Interviewer: The target is a bacterial GIY-YIG domain-containing protein, possibly just one domain of it. The site spans strands, flanking helices and nearby loops, and the binder is a nanobody.

Target sequence: MAYHIYILQSIQTGRLYIGQTANLVSRLDRHNAGSVPSTKPYRPWNLIFSKEFLTRTEAIKEENRLKKLKSKDYILKYISAKASRL

Starting nanobody: QVKLQESGGGLVQPGESLTLSCAVSVRDFRKYNMGWYRQAPGKQREMVASILFEGVILYLDSVKGRFTVSRDNTKNTVKLQMNSLKPEDTAIYYCNALRIVGGRSDNYWGQGTQVTVSS

This is the structural model for those sequences.
Amino acid sequence: MAYHIYILQSIQTGRLYIGQTANLVSRLDRHNAGSVPSTKPYRPWNLIFSKEFLTRTEAIKEENRLKKLKSKDYILKYISAKASRL
Amino acid sequence: QVKLQESGGGLVQPGESLTLSCAVSVRDFRKYNMGWYRQAPGKQREMVASILFEGVILYLDSVKGRFTVSRDNTKNTVKLQMNSLKPEDTAIYYCNALRIVGGRSDNYWGQGTQVTVSS
Repeated sequence: MAYHIYILQSIQTGRLYIGQTANLVSRLDRHNAGSVPSTKPYRPWNLIFSKEFLTRTEAIKEENRLKKLKSKDYILKYISAKASRL
Repeated sequence: QVKLQESGGGLVQPGESLTLSCAVSVRDFRKYNMGWYRQAPGKQREMVASILFEGVILYLDSVKGRFTVSRDNTKNTVKLQMNSLKPEDTAIYYCNALRIVGGRSDNYWGQGTQVTVSS
């Protein structure tokens, strides 16, 4: 079973949200359907980054690291660094 | 100068199909997250389909199984195949291109193409 970290950006406000899930499609749908109170006011949400991990422990560790950044600028730099490997 | 040009919209009957195309004038197209969004009158713009630079594909639940998004990184195009169209699919459809560079997100939109499914 694969685990995902993901980063959403509000289309209207630019606000970021960081999460972890085993099912990206289901989770994004819940955010955009208004089923997640913390993200409901800032809909619609765009998925701007995801990364797959083999274990839940690795995914949670990375999710926690990203949440500790607490800066949109640093989070966007993190995403940009991952994209540069293409 | 980034340009997104949608095409393929029109007026169709319920159950018919349309293919939307988006031509994107950028360097390094493969590094962009691409998406199709739609907006009906009086409603908020909603994501219909997304295809990320690393290959992840997402669909709005109500279009899953009917719509297919694809991208061609050599022609810098994104397509949306829309089958079994319904009146509730009537909207302006927008192409979206997003790339994260350093500490900012560069987010680009096309002008939109109208899709009308007669009731």

Designer: Every structure and every effect on binding here is a computed judgement, not a measurement. Numbering runs sequentially along each chain, without an antibody scheme. At the start, CDR1 and CDR2 meet the target around L47, I48 and L86, CDR3 reaches the helix carrying S80, and the framework covers I11. Each round builds on the best design so far, the baseline.

Interviewer: Binder N107, in CDR3, has no steady target contact. Is complex formation favoured or disfavoured by N107->Q?

Designer: Favoured, in the prediction, so Q107 enters the baseline. It brushes target I11 and N46, probably because the extra methylene gives its amide more reach.

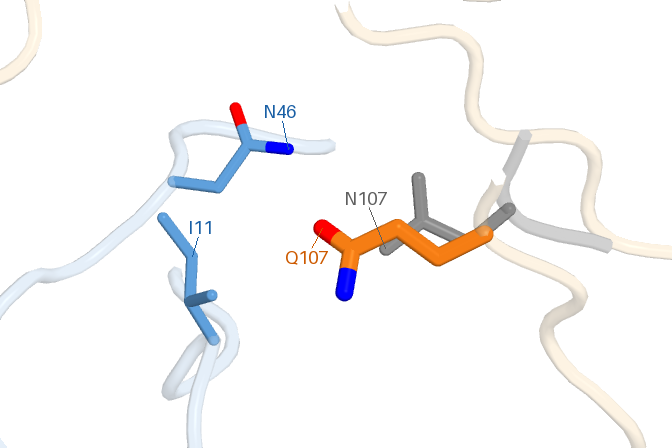
N107->Q beside target I11 and N46, with the old side chain gray, the new one orange and target residues blue. The close-ups each come from a single predicted structure, whose polar contacts are dashed; only those that persist from model to model count as bonds in the text.

Interviewer: Binder R30 grazes target L86, while F53 rests against A83 and L86. Is R30->W/F53->L an upgrade?

Designer: No, more of a predicted sidegrade, and the baseline stays. Neither new residue holds a steady contact, so the contacts don't explain why nothing is lost overall.

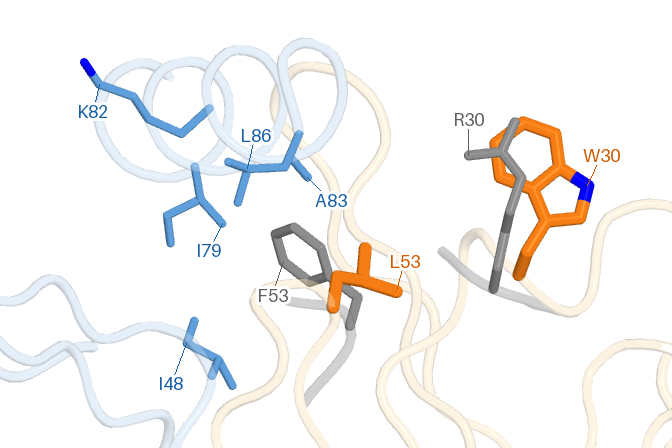
R30->W/F53->L with target I48, I79, K82, A83 and L86.

Interviewer: The binder's S50, in CDR2, lightly touches target N46. Should we expect improvement from S50->T?

Designer: No, expect no meaningful change, so serine stays. Threonine skims target N46 and L47, and its added methyl apparently buries too little to matter.

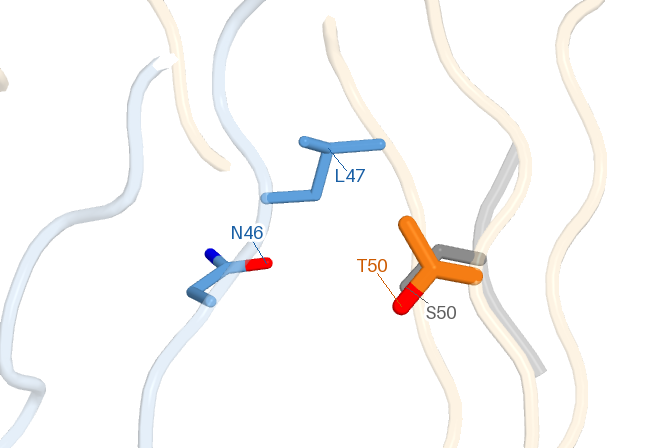
Binder S50->T with target N46 and L47.

Interviewer: Binder L58 lies against target L24, V25, L28 and L47, and binder L98 against I48. Does L58->Y/L98->N favour or disfavour the complex?

Designer: It is predicted to disfavour it, and no reliable binding arrangement emerges. Tyrosine may crowd the aliphatic patch, or asparagine may be too polar for target I48.

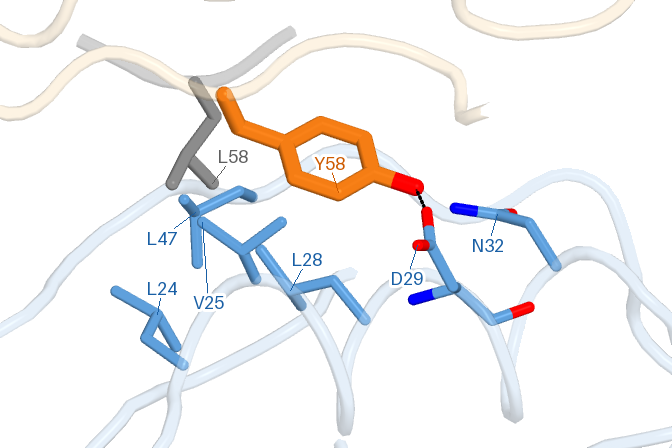
L58->Y among target L24, V25, L28 and L47.

Interviewer: Binder G102 hydrogen-bonds through its backbone to target S80 and the backbone of K77. Binder F53 covers A83 and L86, and L98 covers I48. Is F53->L/L98->Q/G102->S an upgrade?

Designer: No, a large predicted downgrade, with the binder's placement uncertain. A polar group beside target I48 is again a suspect, as is losing glycine's backbone freedom, but the effects can't be separated.

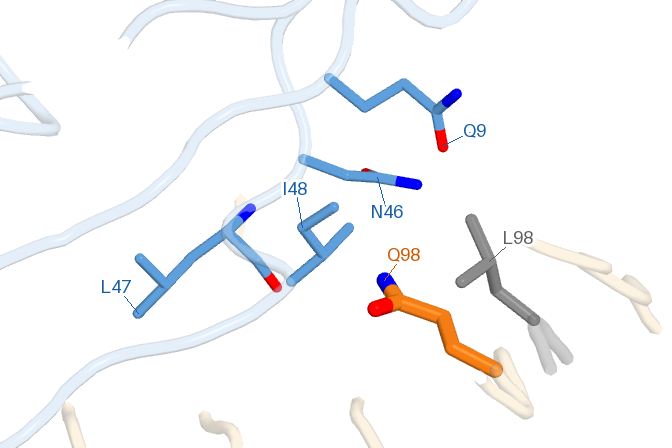
L98->Q with target Q9, N46, L47 and I48.

Interviewer: In CDR2, E54 grazes the target's S50, and V56 grazes its L24, L47 and S50. Would E54->N/V56->I improve the binder?

Designer: No, expect about the same, and neither is kept. N54 stays marginal, while I56 settles against target L24 and binder G103 gains a backbone hydrogen bond to S80. Binder L58 and I100 lose their packing with L47 and S80 respectively, which may cancel the gains.

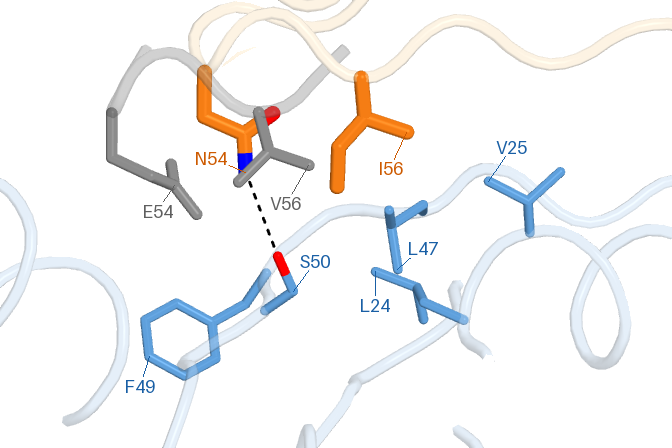
E54->N/V56->I with target L24, V25, L47, F49 and S50.

Interviewer: Binder V56 has those light contacts, Y59 skims target V25 and D29, and L98 sits on I48. Is binding favoured or disfavoured by V56->L/Y59->R/L98->F?

Designer: Disfavoured, as computed, with no dependable pose to inspect. A rigid ring at position 98 might not fit where leucine does, though either other mutation could contribute.

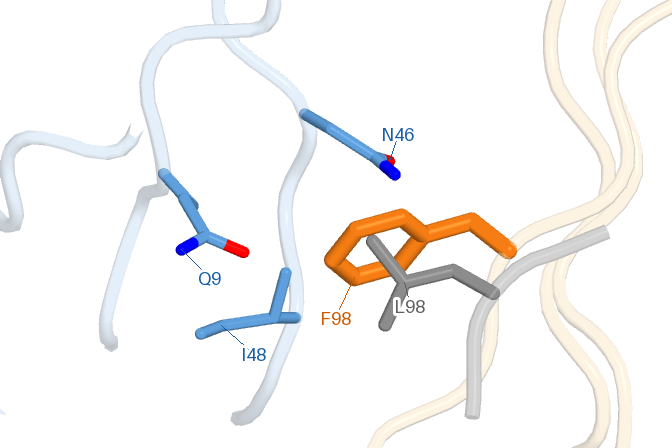
L98->F with target Q9, N46 and I48.

Interviewer: Binder N33 hydrogen-bonds to the backbone of target I48, L52 leans on L47, and G103 brushes D73, L76 and K77. Is N33->P/L52->M/G103->K an upgrade?

Designer: No, a predicted downgrade, and the new contacts are unresolved. Proline has no side-chain amide to replace asparagine's hydrogen bond, which is one plausible cause.

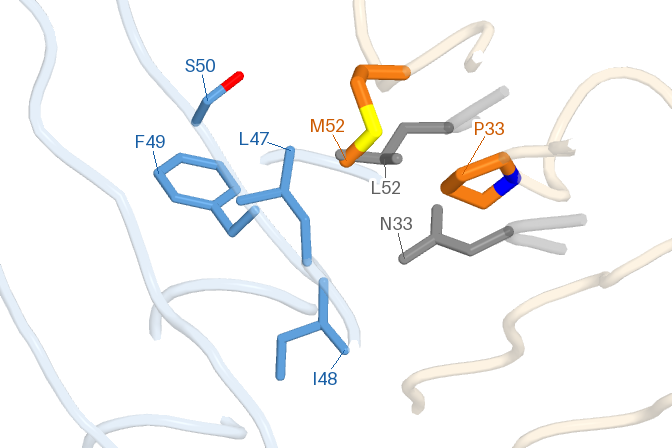
N33->P/L52->M along target L47, I48, F49 and S50.

Interviewer: Binder E54 only just reaches target S50, while L58 covers L24, V25, L28 and L47. If we introduce E54->Q/L58->I, should the binder improve?

Designer: Yes, improvement is expected, and both join the baseline. Q54 lies against target F49 and hydrogen-bonds to the backbone of target S50. I58 keeps leucine's partners, and binder F53 gains F49. The new contacts suggest a benefit from the neutral amide, which can donate a hydrogen bond as glutamate cannot, but neither mutation is isolated.

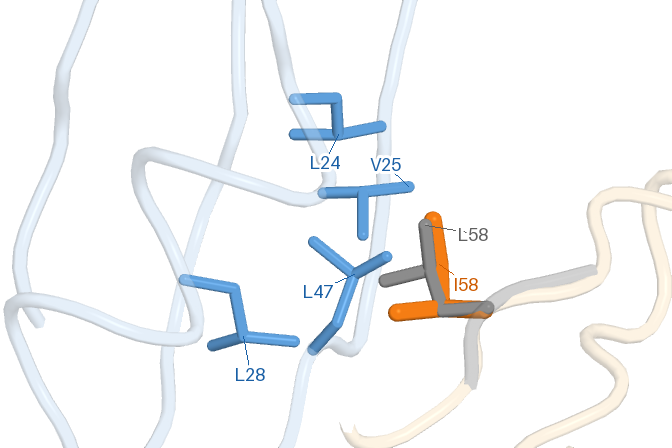
L58->I among target L24, V25, L28 and L47.

Interviewer: Binder K31 now skims target A83, S84 and L86, V101 skims S80, and G102 bonds to K77 and S80. Is the complex favoured or disfavoured by K31->L/V101->H/G102->I?

Designer: Strongly disfavoured in the prediction, which finds no convincing placement. A branched residue at 102 could distort the hydrogen-bonded backbone, although the accompanying mutations cloud that reading.

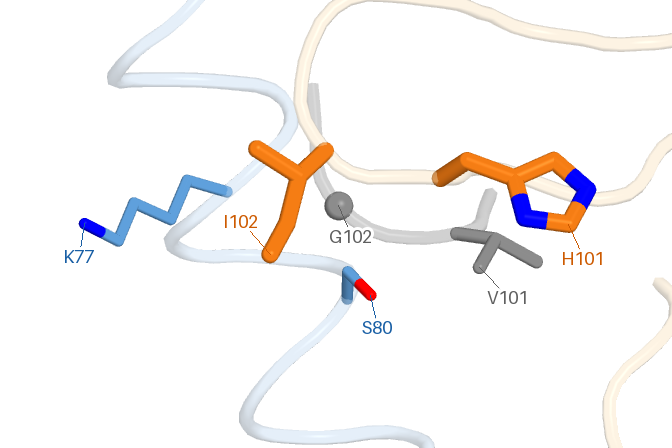
V101->H/G102->I with target K77 and S80.

Interviewer: The binder's S50 grazes target N46, and G102 has those same backbone bonds. Is S50->K/G102->Q an upgrade?

Designer: No, a steep computed downgrade. K50 gains a hydrogen bond to target N46, and Q102 keeps the bond to S80 but loses the one to K77. Packing also disappears between binder Y37 and target I11, and between binder I100 and target I48. Either longer side chain may push the surfaces out of register.

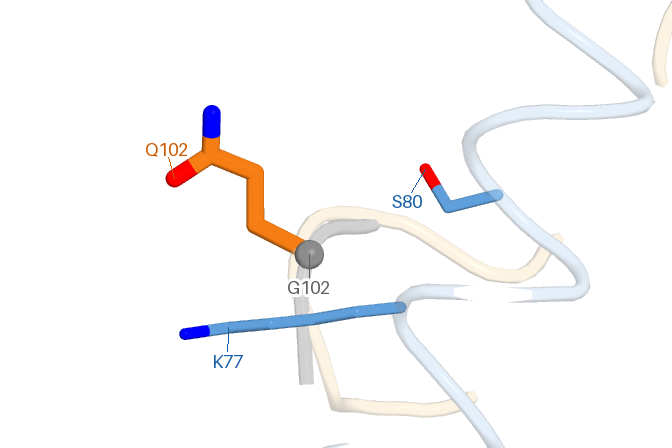
G102->Q with target K77 and S80.

Interviewer: Binder F53 now nestles among target F49, I79, A83 and L86, while Y59 brushes V25. Should F53->I/Y59->N improve things?

Designer: No, expect a decline. I53 retains only A83, and N59 still brushes V25. Binder Q54 trades target F49 and S50 for L86, and binder D61 meets D29. Isoleucine probably can't span the hollow that the ring fills.

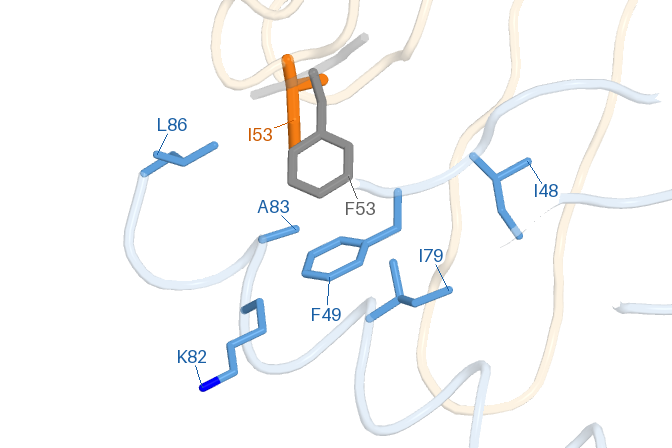
F53->I with target F49, I79, A83 and L86.

Interviewer: With binder F53 in that same hollow, does F53->L alone favour or disfavour binding?

Designer: It disfavours predicted binding. L53 holds only target L86, and binder Q54 loses its bond to target S50. New hydrogen bonds from binder D61 to D29 and Q107 to N46 don't compensate. Leucine is tolerated alongside R30->W in the earlier round, so the ring may matter more once it engages F49.

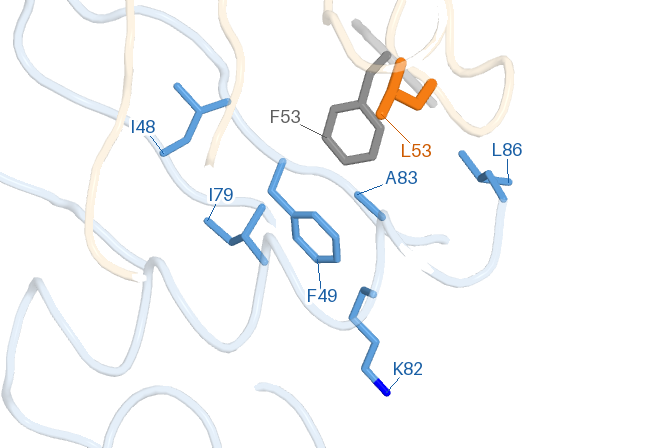
F53->L with target F49, I79, A83 and L86.

Interviewer: In CDR3, S105 hydrogen-bonds to target Q9. Is S105->G an upgrade?

Designer: No, a major predicted downgrade from a single mutation, leaving no trustworthy pose. Glycine removes the hydroxyl and loosens the backbone, so serine probably serves as both a polar anchor and a support for the loop.

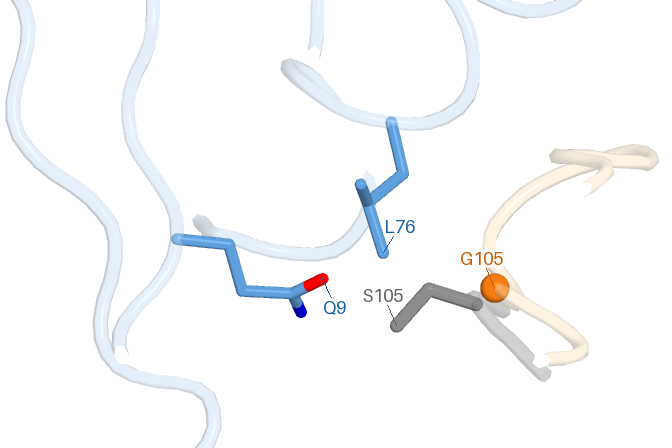
S105->G with target Q9 and L76.

Interviewer: Binder N33 bonds to the backbone of target I48, and Q107 lightly meets I11 and N46. Should we expect a gain from N33->W/Q107->L?

Designer: No, expect a sharp decline, with the docking left uncertain. Both amides go, and tryptophan may be too bulky beside the target strand, though it can't take the blame alone.

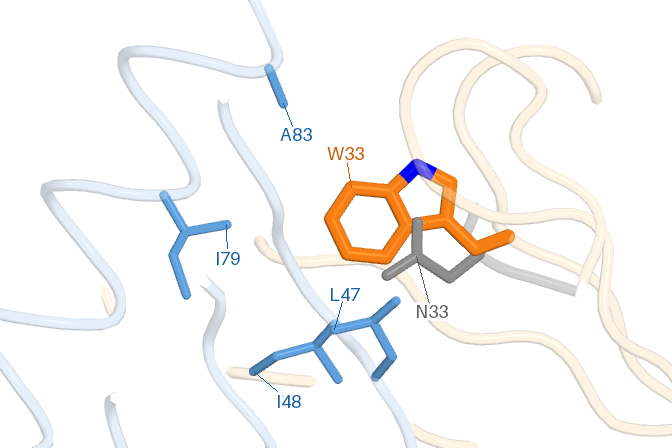
N33->W with target L47, I48, I79 and A83.

Interviewer: Binder Q54 engages target F49 and S50, and I58 covers L24, V25, L28 and L47. Is complex formation favoured or disfavoured by Q54->K/I58->L?

Designer: Disfavoured, as modelled. K54 finds no stable partner, and L58 lacks the L24 contact. Binder N33 loses its bond to I48, while L52 and F53 come away from F49. Lysine seems a poor substitute for the amide, but the return to leucine may also cost something.

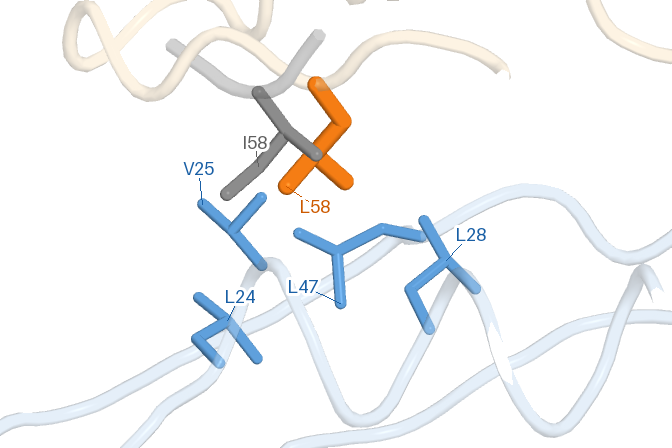
I58->L among target L24, V25, L28 and L47.

Interviewer: In CDR3, G103 makes glancing contact with target D73, L76 and K77. Is G103->W an upgrade?

Designer: No, a severe downgrade is predicted. Tryptophan does rest against target D73, so the contacts don't explain the drop. Its bulk may suit this stretch of loop poorly.

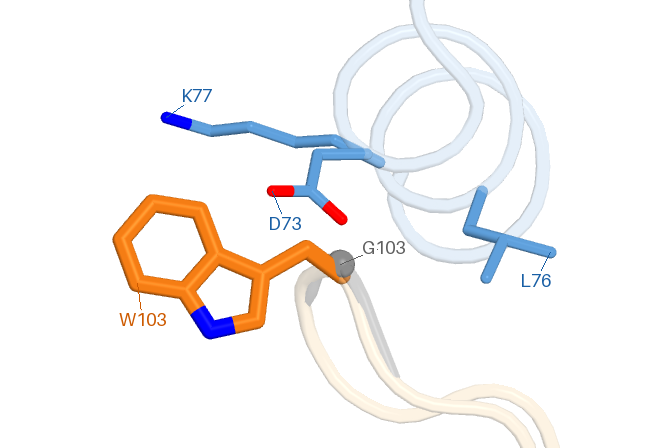
G103->W with target D73, L76 and K77.

Interviewer: Binder V56 skims target L24, L47 and S50, N96 skims N46, and G103 skims D73, L76 and K77. Would V56->L/N96->L/G103->P improve the binder?

Designer: Yes, improvement is expected, and all three are kept. L56 has the same light contacts, and L96 brushes target I11 as well as N46. P103 sits against D73 and K77, and binder I100 gains a backbone hydrogen bond to S80. Compact, rigid proline may hold CDR3 against the helix, although the credit belongs to the set.

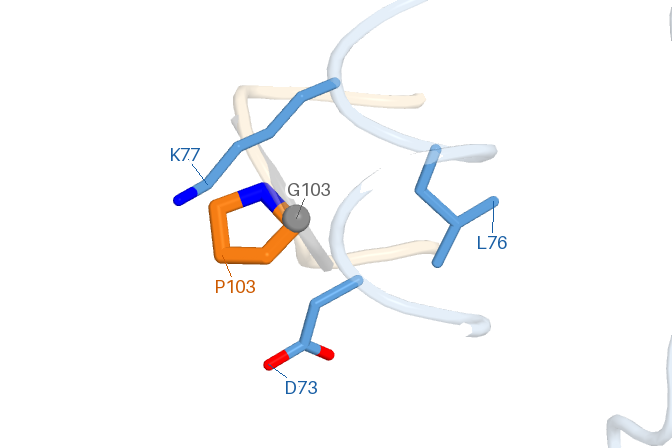
G103->P with target D73, L76 and K77.

Interviewer: Which design is best overall?

Designer: The one carrying E54->Q/V56->L/L58->I/N96->L/G103->P/N107->Q. Its predicted binding is far better than the start's, with moderate confidence in the modelled interface.

Final sequence: QVKLQESGGGLVQPGESLTLSCAVSVRDFRKYNMGWYRQAPGKQREMVASILFQGLIIYLDSVKGRFTVSRDNTKNTVKLQMNSLKPEDTAIYYCLALRIVGPRSDQYWGQGTQVTVSS

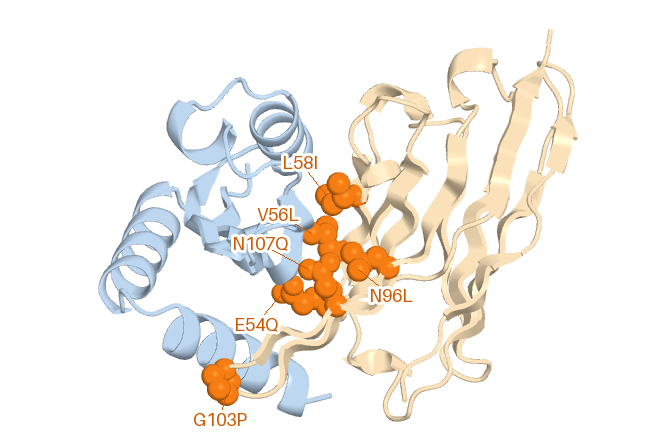
The whole final complex, with the target pale blue, the binder pale orange and side chains that differ from the start as orange spheres.

Interviewer: What does this target want from a binder?

Designer: The predictions favour well-fitted hydrophobic side chains held in register by hydrogen bonds. In CDR2, that means aromatic F53 among target F49, I79, A83 and L86, with aliphatic L52 and I58 around L47. In CDR3, L98 and I100 cover target I48, and I100 also reaches the helix. Framework Y37 and W109 cover target I11.

The favoured polar anchors are uncharged: binder N33, Q54 and Q107 bond to the target backbone at I48, S50 and I11 respectively, and S105 bonds to Q9. Beside target K77 and S80, the best design pairs glycine at 102 with proline at 103.

Single mutations argue against trimming F53 to leucine once it engages F49, removing the S105 side chain, or putting tryptophan at 103. More tentatively, since the evidence comes from combinations, the predictions favour leaving binder N33, L98 and G102 alone.